Designing a nanobody against an orphan protein from Vibrionaceae

The target is an orphan protein from Vibrionaceae: MAMNKYKIFFVLLFIAGNVQAKEDKAAYQDCILQYVTGTEDPSAASMLTHACNQLYVDNFMLSEKDANYNQCLLDYLPDSKNRAVSMKVKQTCNEKHRSFFN

The starting nanobody, numbered sequentially along its chain: QVQLVESGGGMVQPGGSLRLSCAASGFTLSKFVMSWVRRAPGKGPEWVSTINRRGSYASYADSVKGRFTISRDNAKNTLYLQMNSLKPEDTALYYCARARARGHPGGADHWGQGTQVTVSS

Computed backbone of the complex, before any changes:
Amino acid sequence: MAMNKYKIFFVLLFIAGNVQAKEDKAAYQDCILQYVTGTEDPSAASMLTHACNQLYVDNFMLSEKDANYNQCLLDYLPDSKNRAVSMKVKQTCNEKHRSFFN
Amino acid sequence: QVQLVESGGGMVQPGGSLRLSCAASGFTLSKFVMSWVRRAPGKGPEWVSTINRRGSYASYADSVKGRFTISRDNAKNTLYLQMNSLKPEDTALYYCARARARGHPGGADHWGQGTQVTVSS
């Protein structure tokens, strides 16, 4: 798993490979424990889990807009009580952070 | 207006303790996962600790684990960092912030001026 999210100063790390993969797994698990536990709506829990994966695991070339979108989900989905609310939160985060005009 | 005001910093000797506070206004703290971030002289931001919305789970940078304790009082809209066994390496400007993914620890999402901690040796 590459380091890769606009960290200009990281470029000279010799200890990249196995250390990075272990830290990504730990960061993903931390994200799950910080955001997903206690979530009432199963669709929100699924979207939160995916956001953790996008931010910490499958983040190769993740754009700043996509990172901001996923962070928006982490911020607001845990309060969602049902699928209708969860889908509205998803739509709102998408429009706010992934519009070409934003 | 979202504001975060850090306080409780100061000068201490190695081995000493300090408790930092972060007063939030303009938003409901209990809705957000919160972090402490620090910036040592001449260095970029370094993640210190993160606590979930209810305060039931916290995580720490390896360099502070076992010495620092993050907590929150959601009724007072306030975040805390108890710092024990302080070392000269802990000297930094400390900020609280709404948590961001680890790839953006310095991408501050509404933070204030910070509070200075100086551990003299």

Every structure and every change in binding described here is a computed prediction, not a measurement.

1. What happens when the binder takes V to P at position 33 and R to H at position 54? Result: The variant scores below the starting design, which remains the baseline. Binder V33, in CDR1, rests against target Q34 and Y35, while R54, in CDR2, has no lasting contact. The variant cannot be placed reliably, so its contacts are unknown.

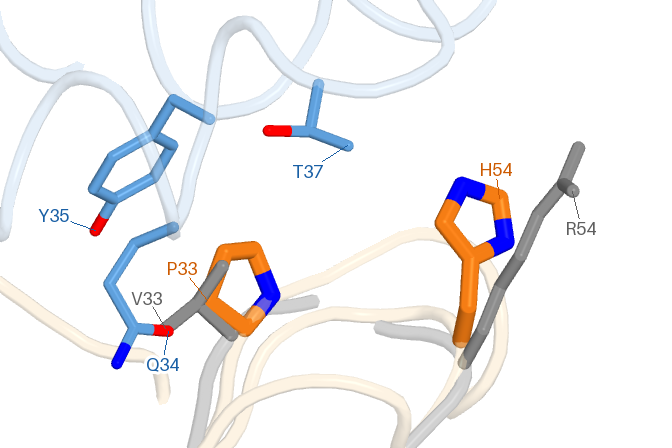
V to P at position 33 and R to H at position 54, with old side chains gray, new ones orange, and target Q34, Y35 and T37 blue. These views use one predicted model apiece and draw its polar contacts as dashes; the description keeps to bonds found in a majority of the models.

2. And if V to P at position 33 comes with H to R at position 104? Result: The modelled interface deteriorates sharply, leaving no dependable pose. Binder H104, in CDR3, only grazes target A67, so suspicion falls on the proline, which can strain a loop's backbone.

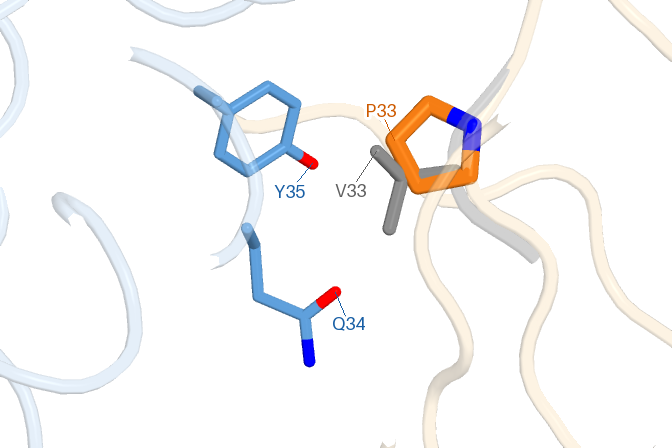
V to P at position 33, overlaid on the earlier pose beside target Q34 and Y35.

3. How does CDR2 respond to T to H at position 50 and N to Y at position 52? Result: This pair scores far below the baseline. Both original residues lie against target Q34, and binder N52 adds a backbone hydrogen bond. No trustworthy pose emerges, perhaps because the rings crowd that glutamine.

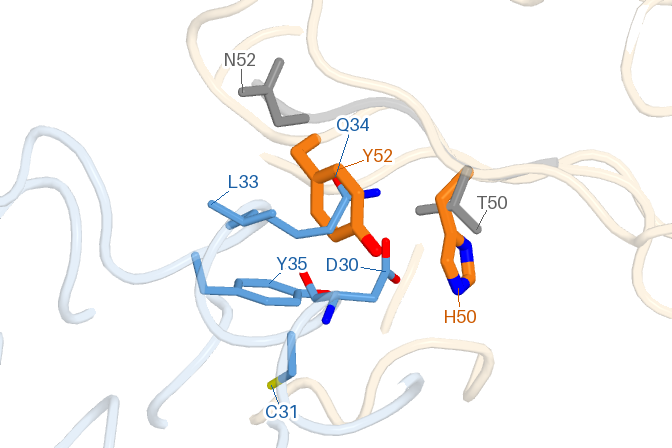
T to H at position 50 and N to Y at position 52, overlaid on the earlier pose near target Q34.

4. What about V to P at position 33 with S to D at position 56? Result: The modelled interface deteriorates. In a shifted pose, the proline keeps target Y35 but loses Q34, and new hydrogen bonds from binder R54 to target T37 apparently fail to compensate. Neither residue at CDR2 position 56 holds a contact.

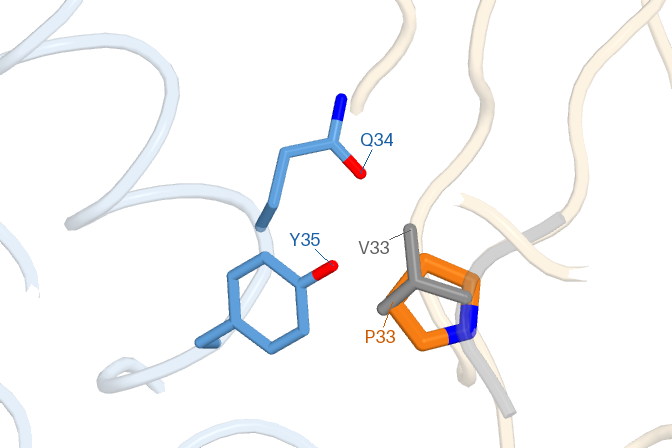
V to P at position 33, with target Q34 and Y35.

5. In CDR3, what follows from R to Y at position 102 and G to I at position 103? Result: The variant scores below the baseline. Binder position 102 trades contacts with target E23 and Y56 for L55, A67 and Q71, while 103 stays unengaged. The binder shifts, separating its F32 from target Y76 and its A101 from target L55, which may be the cost.

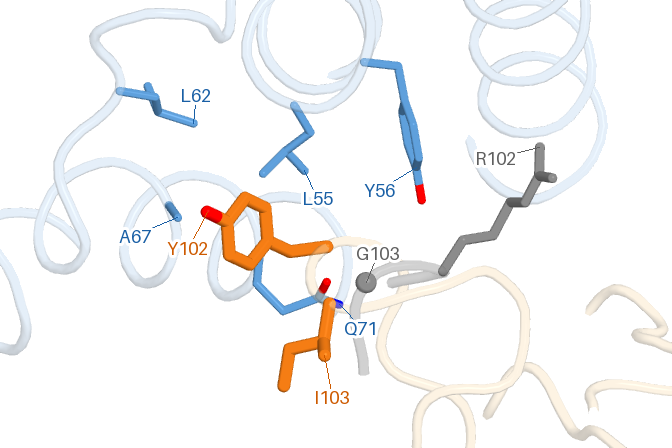
R to Y at position 102 and G to I at position 103 near target L55, A67 and Q71, with the old binder overlaid on the new pose.

6. What do F to I at position 32 and H to E at position 104 do? Result: The modelled interface improves, and both replacements enter the baseline. Binder F32 had leaned on target D75 and Y76, yet neither new residue makes a steady contact. The benefit may come from a shift in pose: binder R98 gains a salt bridge to target D75, and binder R102 a hydrogen bond to the backbone of target L62, although binder S59 loses its bond to target D30.

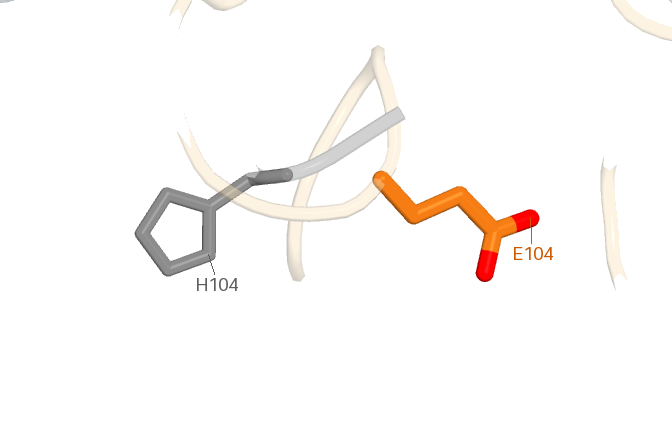
H to E at position 104, with the old binder overlaid on the new pose and no target residue near enough to draw.

7. From here, how do V to A at position 33 and R to Y at position 102 fare? Result: They score far below the baseline. The smaller alanine touches target Y35 but misses Q34, and the tyrosine keeps target A67 but gives up both packing and hydrogen bonding with L62. Either loss could matter.

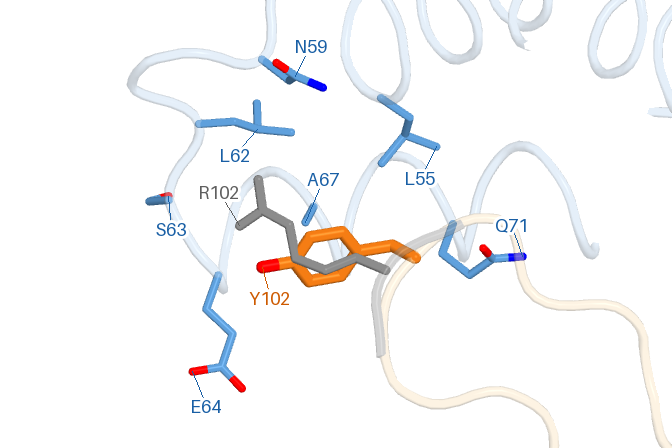
R to Y at position 102, near target L62 and A67.

8. What if V to P at position 33 accompanies E to H at position 104? Result: The modelled interface deteriorates greatly, with no credible pose. Binder E104 has no steady partner to lose, so disturbed packing of position 33 against target Q34 and Y35 is a plausible cause.

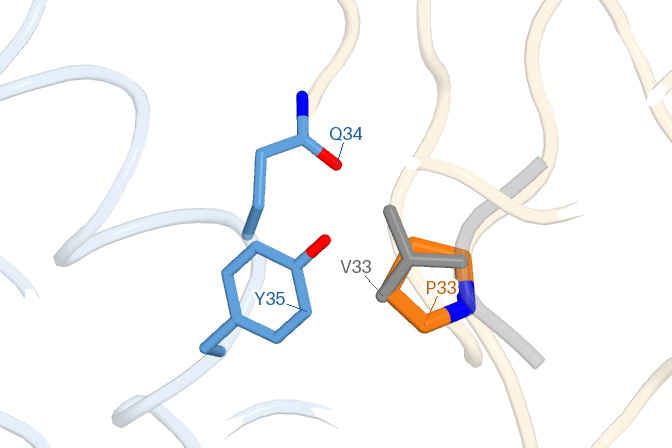
V to P at position 33, beside target Q34 and Y35.

9. Where do K to H at position 31 and R to N at position 102 lead? Result: The variant scores far below the baseline. In CDR1, histidine packs against and hydrogen-bonds to target D79, which lysine only brushed. The short asparagine, however, loses target L62 and A67, and this seems to outweigh the gain.

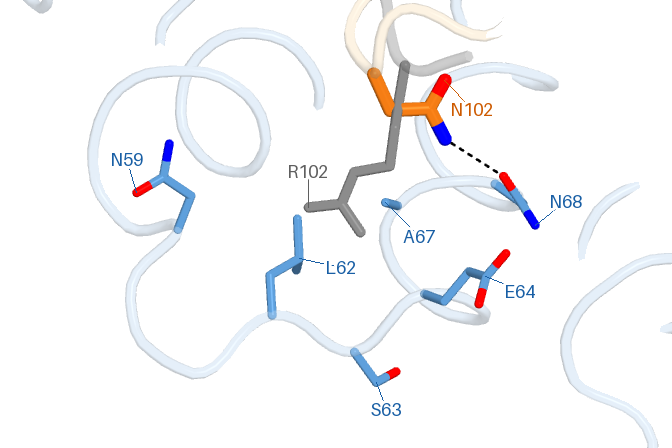
R to N at position 102, near target L62, S63 and A67.

10. How about V to P at position 33 with G to Y at position 103? Result: The modelled interface deteriorates severely. Proline loses target Q34, and tyrosine finds no stable partner. Binder R102 also loses its hydrogen bond to target L62, while binder E104 approaches target E64, where like charges may repel.

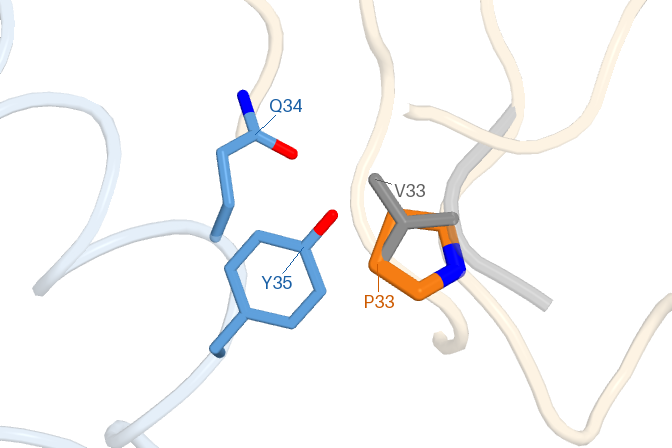
V to P at position 33, shown with target Q34 and Y35.

11. What comes of Y to Q at position 57 and R to H at position 98? Result: This variant scores far below the baseline and lacks a reliable pose. Binder Y57, in CDR2, hydrogen-bonds to target D30 and covers D30, L33 and Q34. Glutamine has no ring, and the mostly neutral histidine probably cannot keep the salt bridge to target D75.

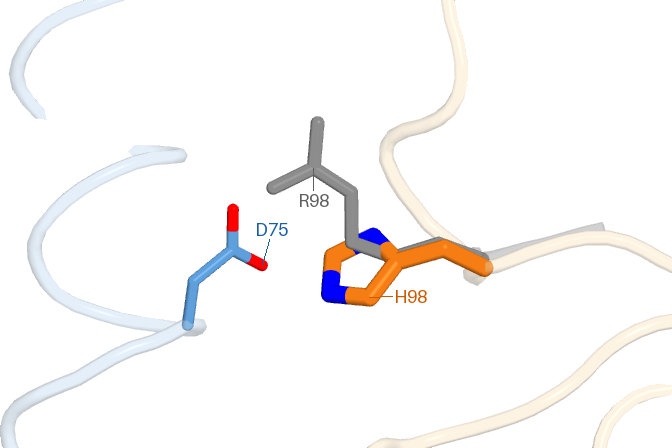
R to H at position 98, overlaid on the earlier pose beside target D75.

12. What if CDR2 takes R to W at position 53 and R to L at position 54? Result: The modelled interface deteriorates sharply, and placement becomes uncertain. Binder R54 merely skims target G38, but binder R53 rests on target P78 and pairs with D79. Removing that salt bridge is the likelier cost.

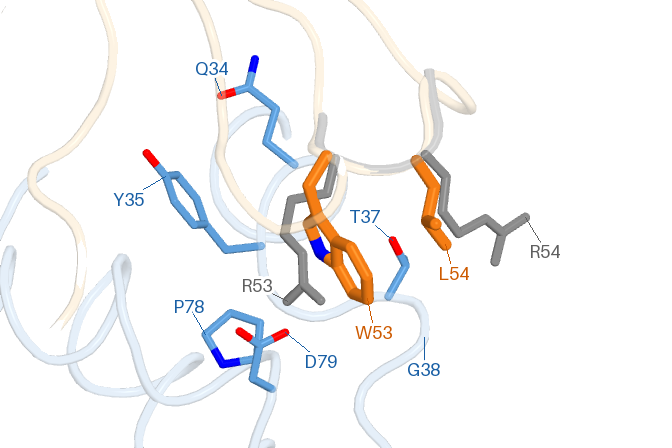
R to W at position 53 and R to L at position 54, overlaid on the earlier pose near target G38, P78 and D79.

13. How do T to Y at position 50 and R to I at position 102 compare with the baseline? Result: They score far below it, without a convincing pose. Tyrosine may be too large for threonine's place against target Q34, and isoleucine's side chain cannot hydrogen-bond to the backbone of target L62.

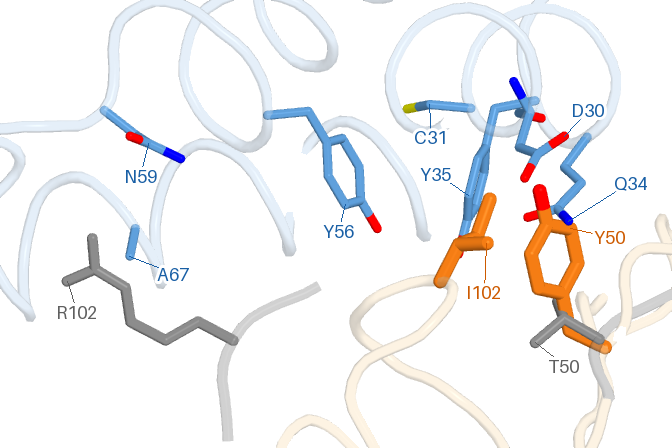
T to Y at position 50 and R to I at position 102, overlaid on the earlier pose near target Q34 and A67.

14. What is the effect of Y to H at position 57 and A to W at position 99? Result: The modelled interface deteriorates greatly, and the pose is unresolved. Histidine may cover target D30, L33 and Q34 less well. Binder A99 lightly touches target Y35 and Q71, which need not mean there is room for tryptophan.

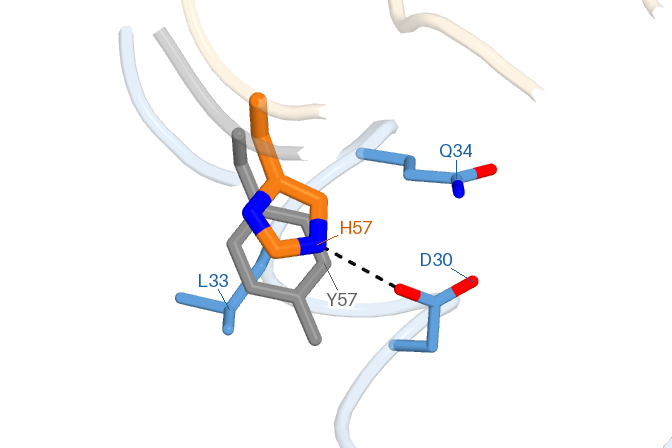
Y to H at position 57, with target D30, L33 and Q34.

15. What about R to H at position 54 with R to W at position 98? Result: The variant scores above the baseline and takes its place. In CDR3, tryptophan exchanges the salt bridge to target D75 for packing against D75 and Y76, a patch that plausibly suits a broad ring. Binder H54 has no steady contact. Binder K31 also gains a salt bridge to target D79, and binder S59 regains its bond to target D30, so the benefit may be spread across the interface.

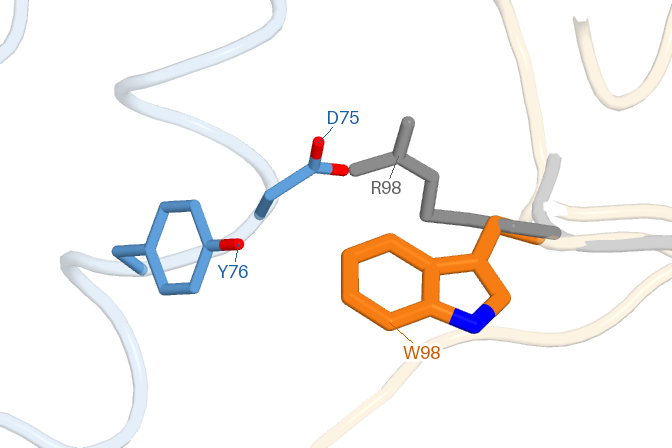
R to W at position 98, with target D75 and Y76.

16. On this baseline, what do V to P at position 33 and R to P at position 102 bring? Result: The modelled interface deteriorates severely, with no dependable placement. The prolines may distort two loops, one meeting target Q34 and Y35, the other target L62 and A67.

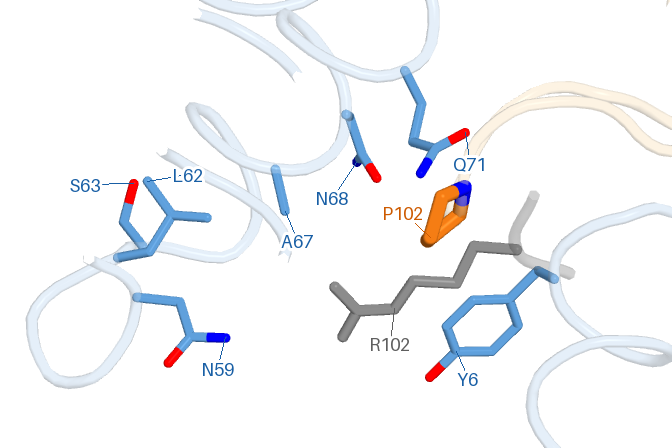
R to P at position 102, near target L62 and A67.

17. What happens with Y to D at position 57 and A to D at position 101? Result: The pair scores far below the baseline and cannot be positioned confidently. The first aspartate may repel target D30. The second would likely bury a charge where binder A101 nestles against target L55 and Y56.

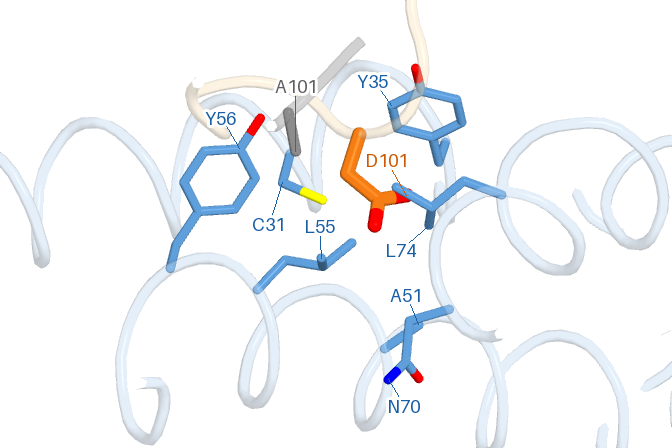
A to D at position 101, overlaid on the earlier pose near target L55 and Y56.

18. How does the binder respond to I to V at position 51 and Y to A at position 57? Result: The modelled interface deteriorates greatly, leaving the pose in doubt. Binder I51 hardly meets target Q34 and its replacement is conservative, so losing the tyrosine's packing and hydrogen bond probably matters more.

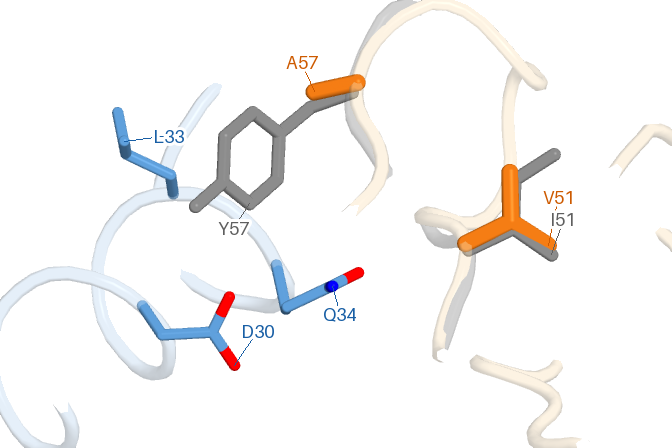
I to V at position 51 and Y to A at position 57, overlaid on the earlier pose near target D30, L33 and Q34.

19. What follows from Y to W at position 57 and A to L at position 58? Result: The variant scores far below the baseline, with no reliable pose. Tryptophan is aromatic but bulkier, and lacks tyrosine's hydroxyl for bonding to target D30. Leucine may also crowd target Q34, which the alanine only grazes.

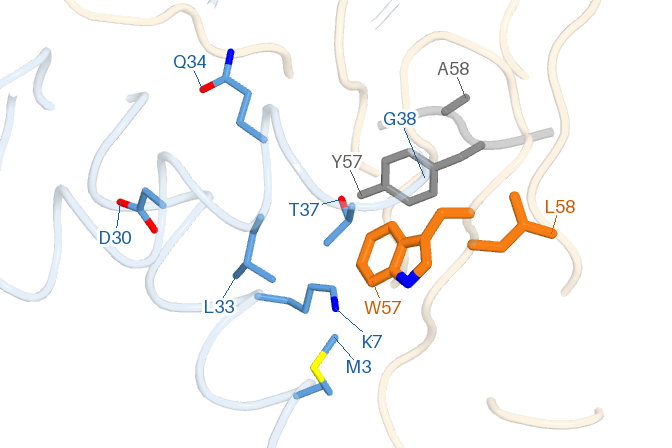
Y to W at position 57 and A to L at position 58, near target D30, L33 and Q34.

The best design overall is variant 15: QVQLVESGGGMVQPGGSLRLSCAASGFTLSKIVMSWVRRAPGKGPEWVSTINRHGSYASYADSVKGRFTISRDNAKNTLYLQMNSLKPEDTALYYCAWARARGEPGGADHWGQGTQVTVSS

It carries F to I at position 32, R to H at position 54, R to W at position 98 and H to E at position 104. It scores far above the starting design, and its interface is predicted with moderate confidence.

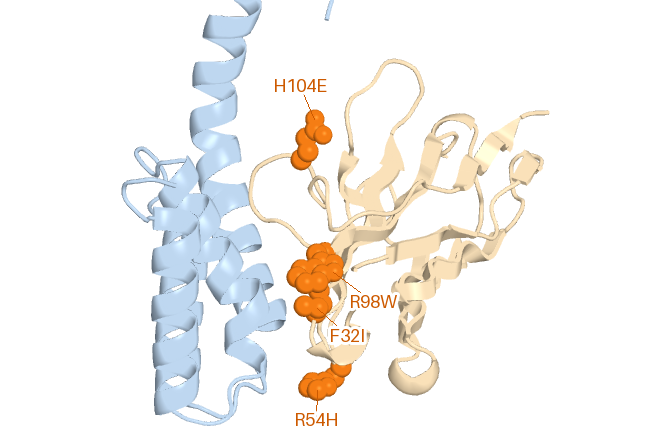
The final complex, with the target pale blue, the binder pale orange, and side chains that differ from the start as orange spheres.

So what does this target want from a binder? Because the replacements come in pairs, preferences at single positions are inferences. Around target D30, L33, Q34 and Y35, the predictions favor compact binder residues V33, T50, N52 and S59, with Y57 supplying both a ring and a hydroxyl. They favor positive binder K31 and R53 beside target D79, and aromatic binder W98 against target D75 and Y76. Binder residues 99 to 101 lie along target Q71, with small, nonpolar A101 against target L55 and Y56, while the binder's long R102 reaches target A67 and the backbone of L62.

The predictions argue against proline or alanine at binder position 33, bulky rings at 50, 52 or 99, a negative charge at 101, and giving up R53, Y57 or R102.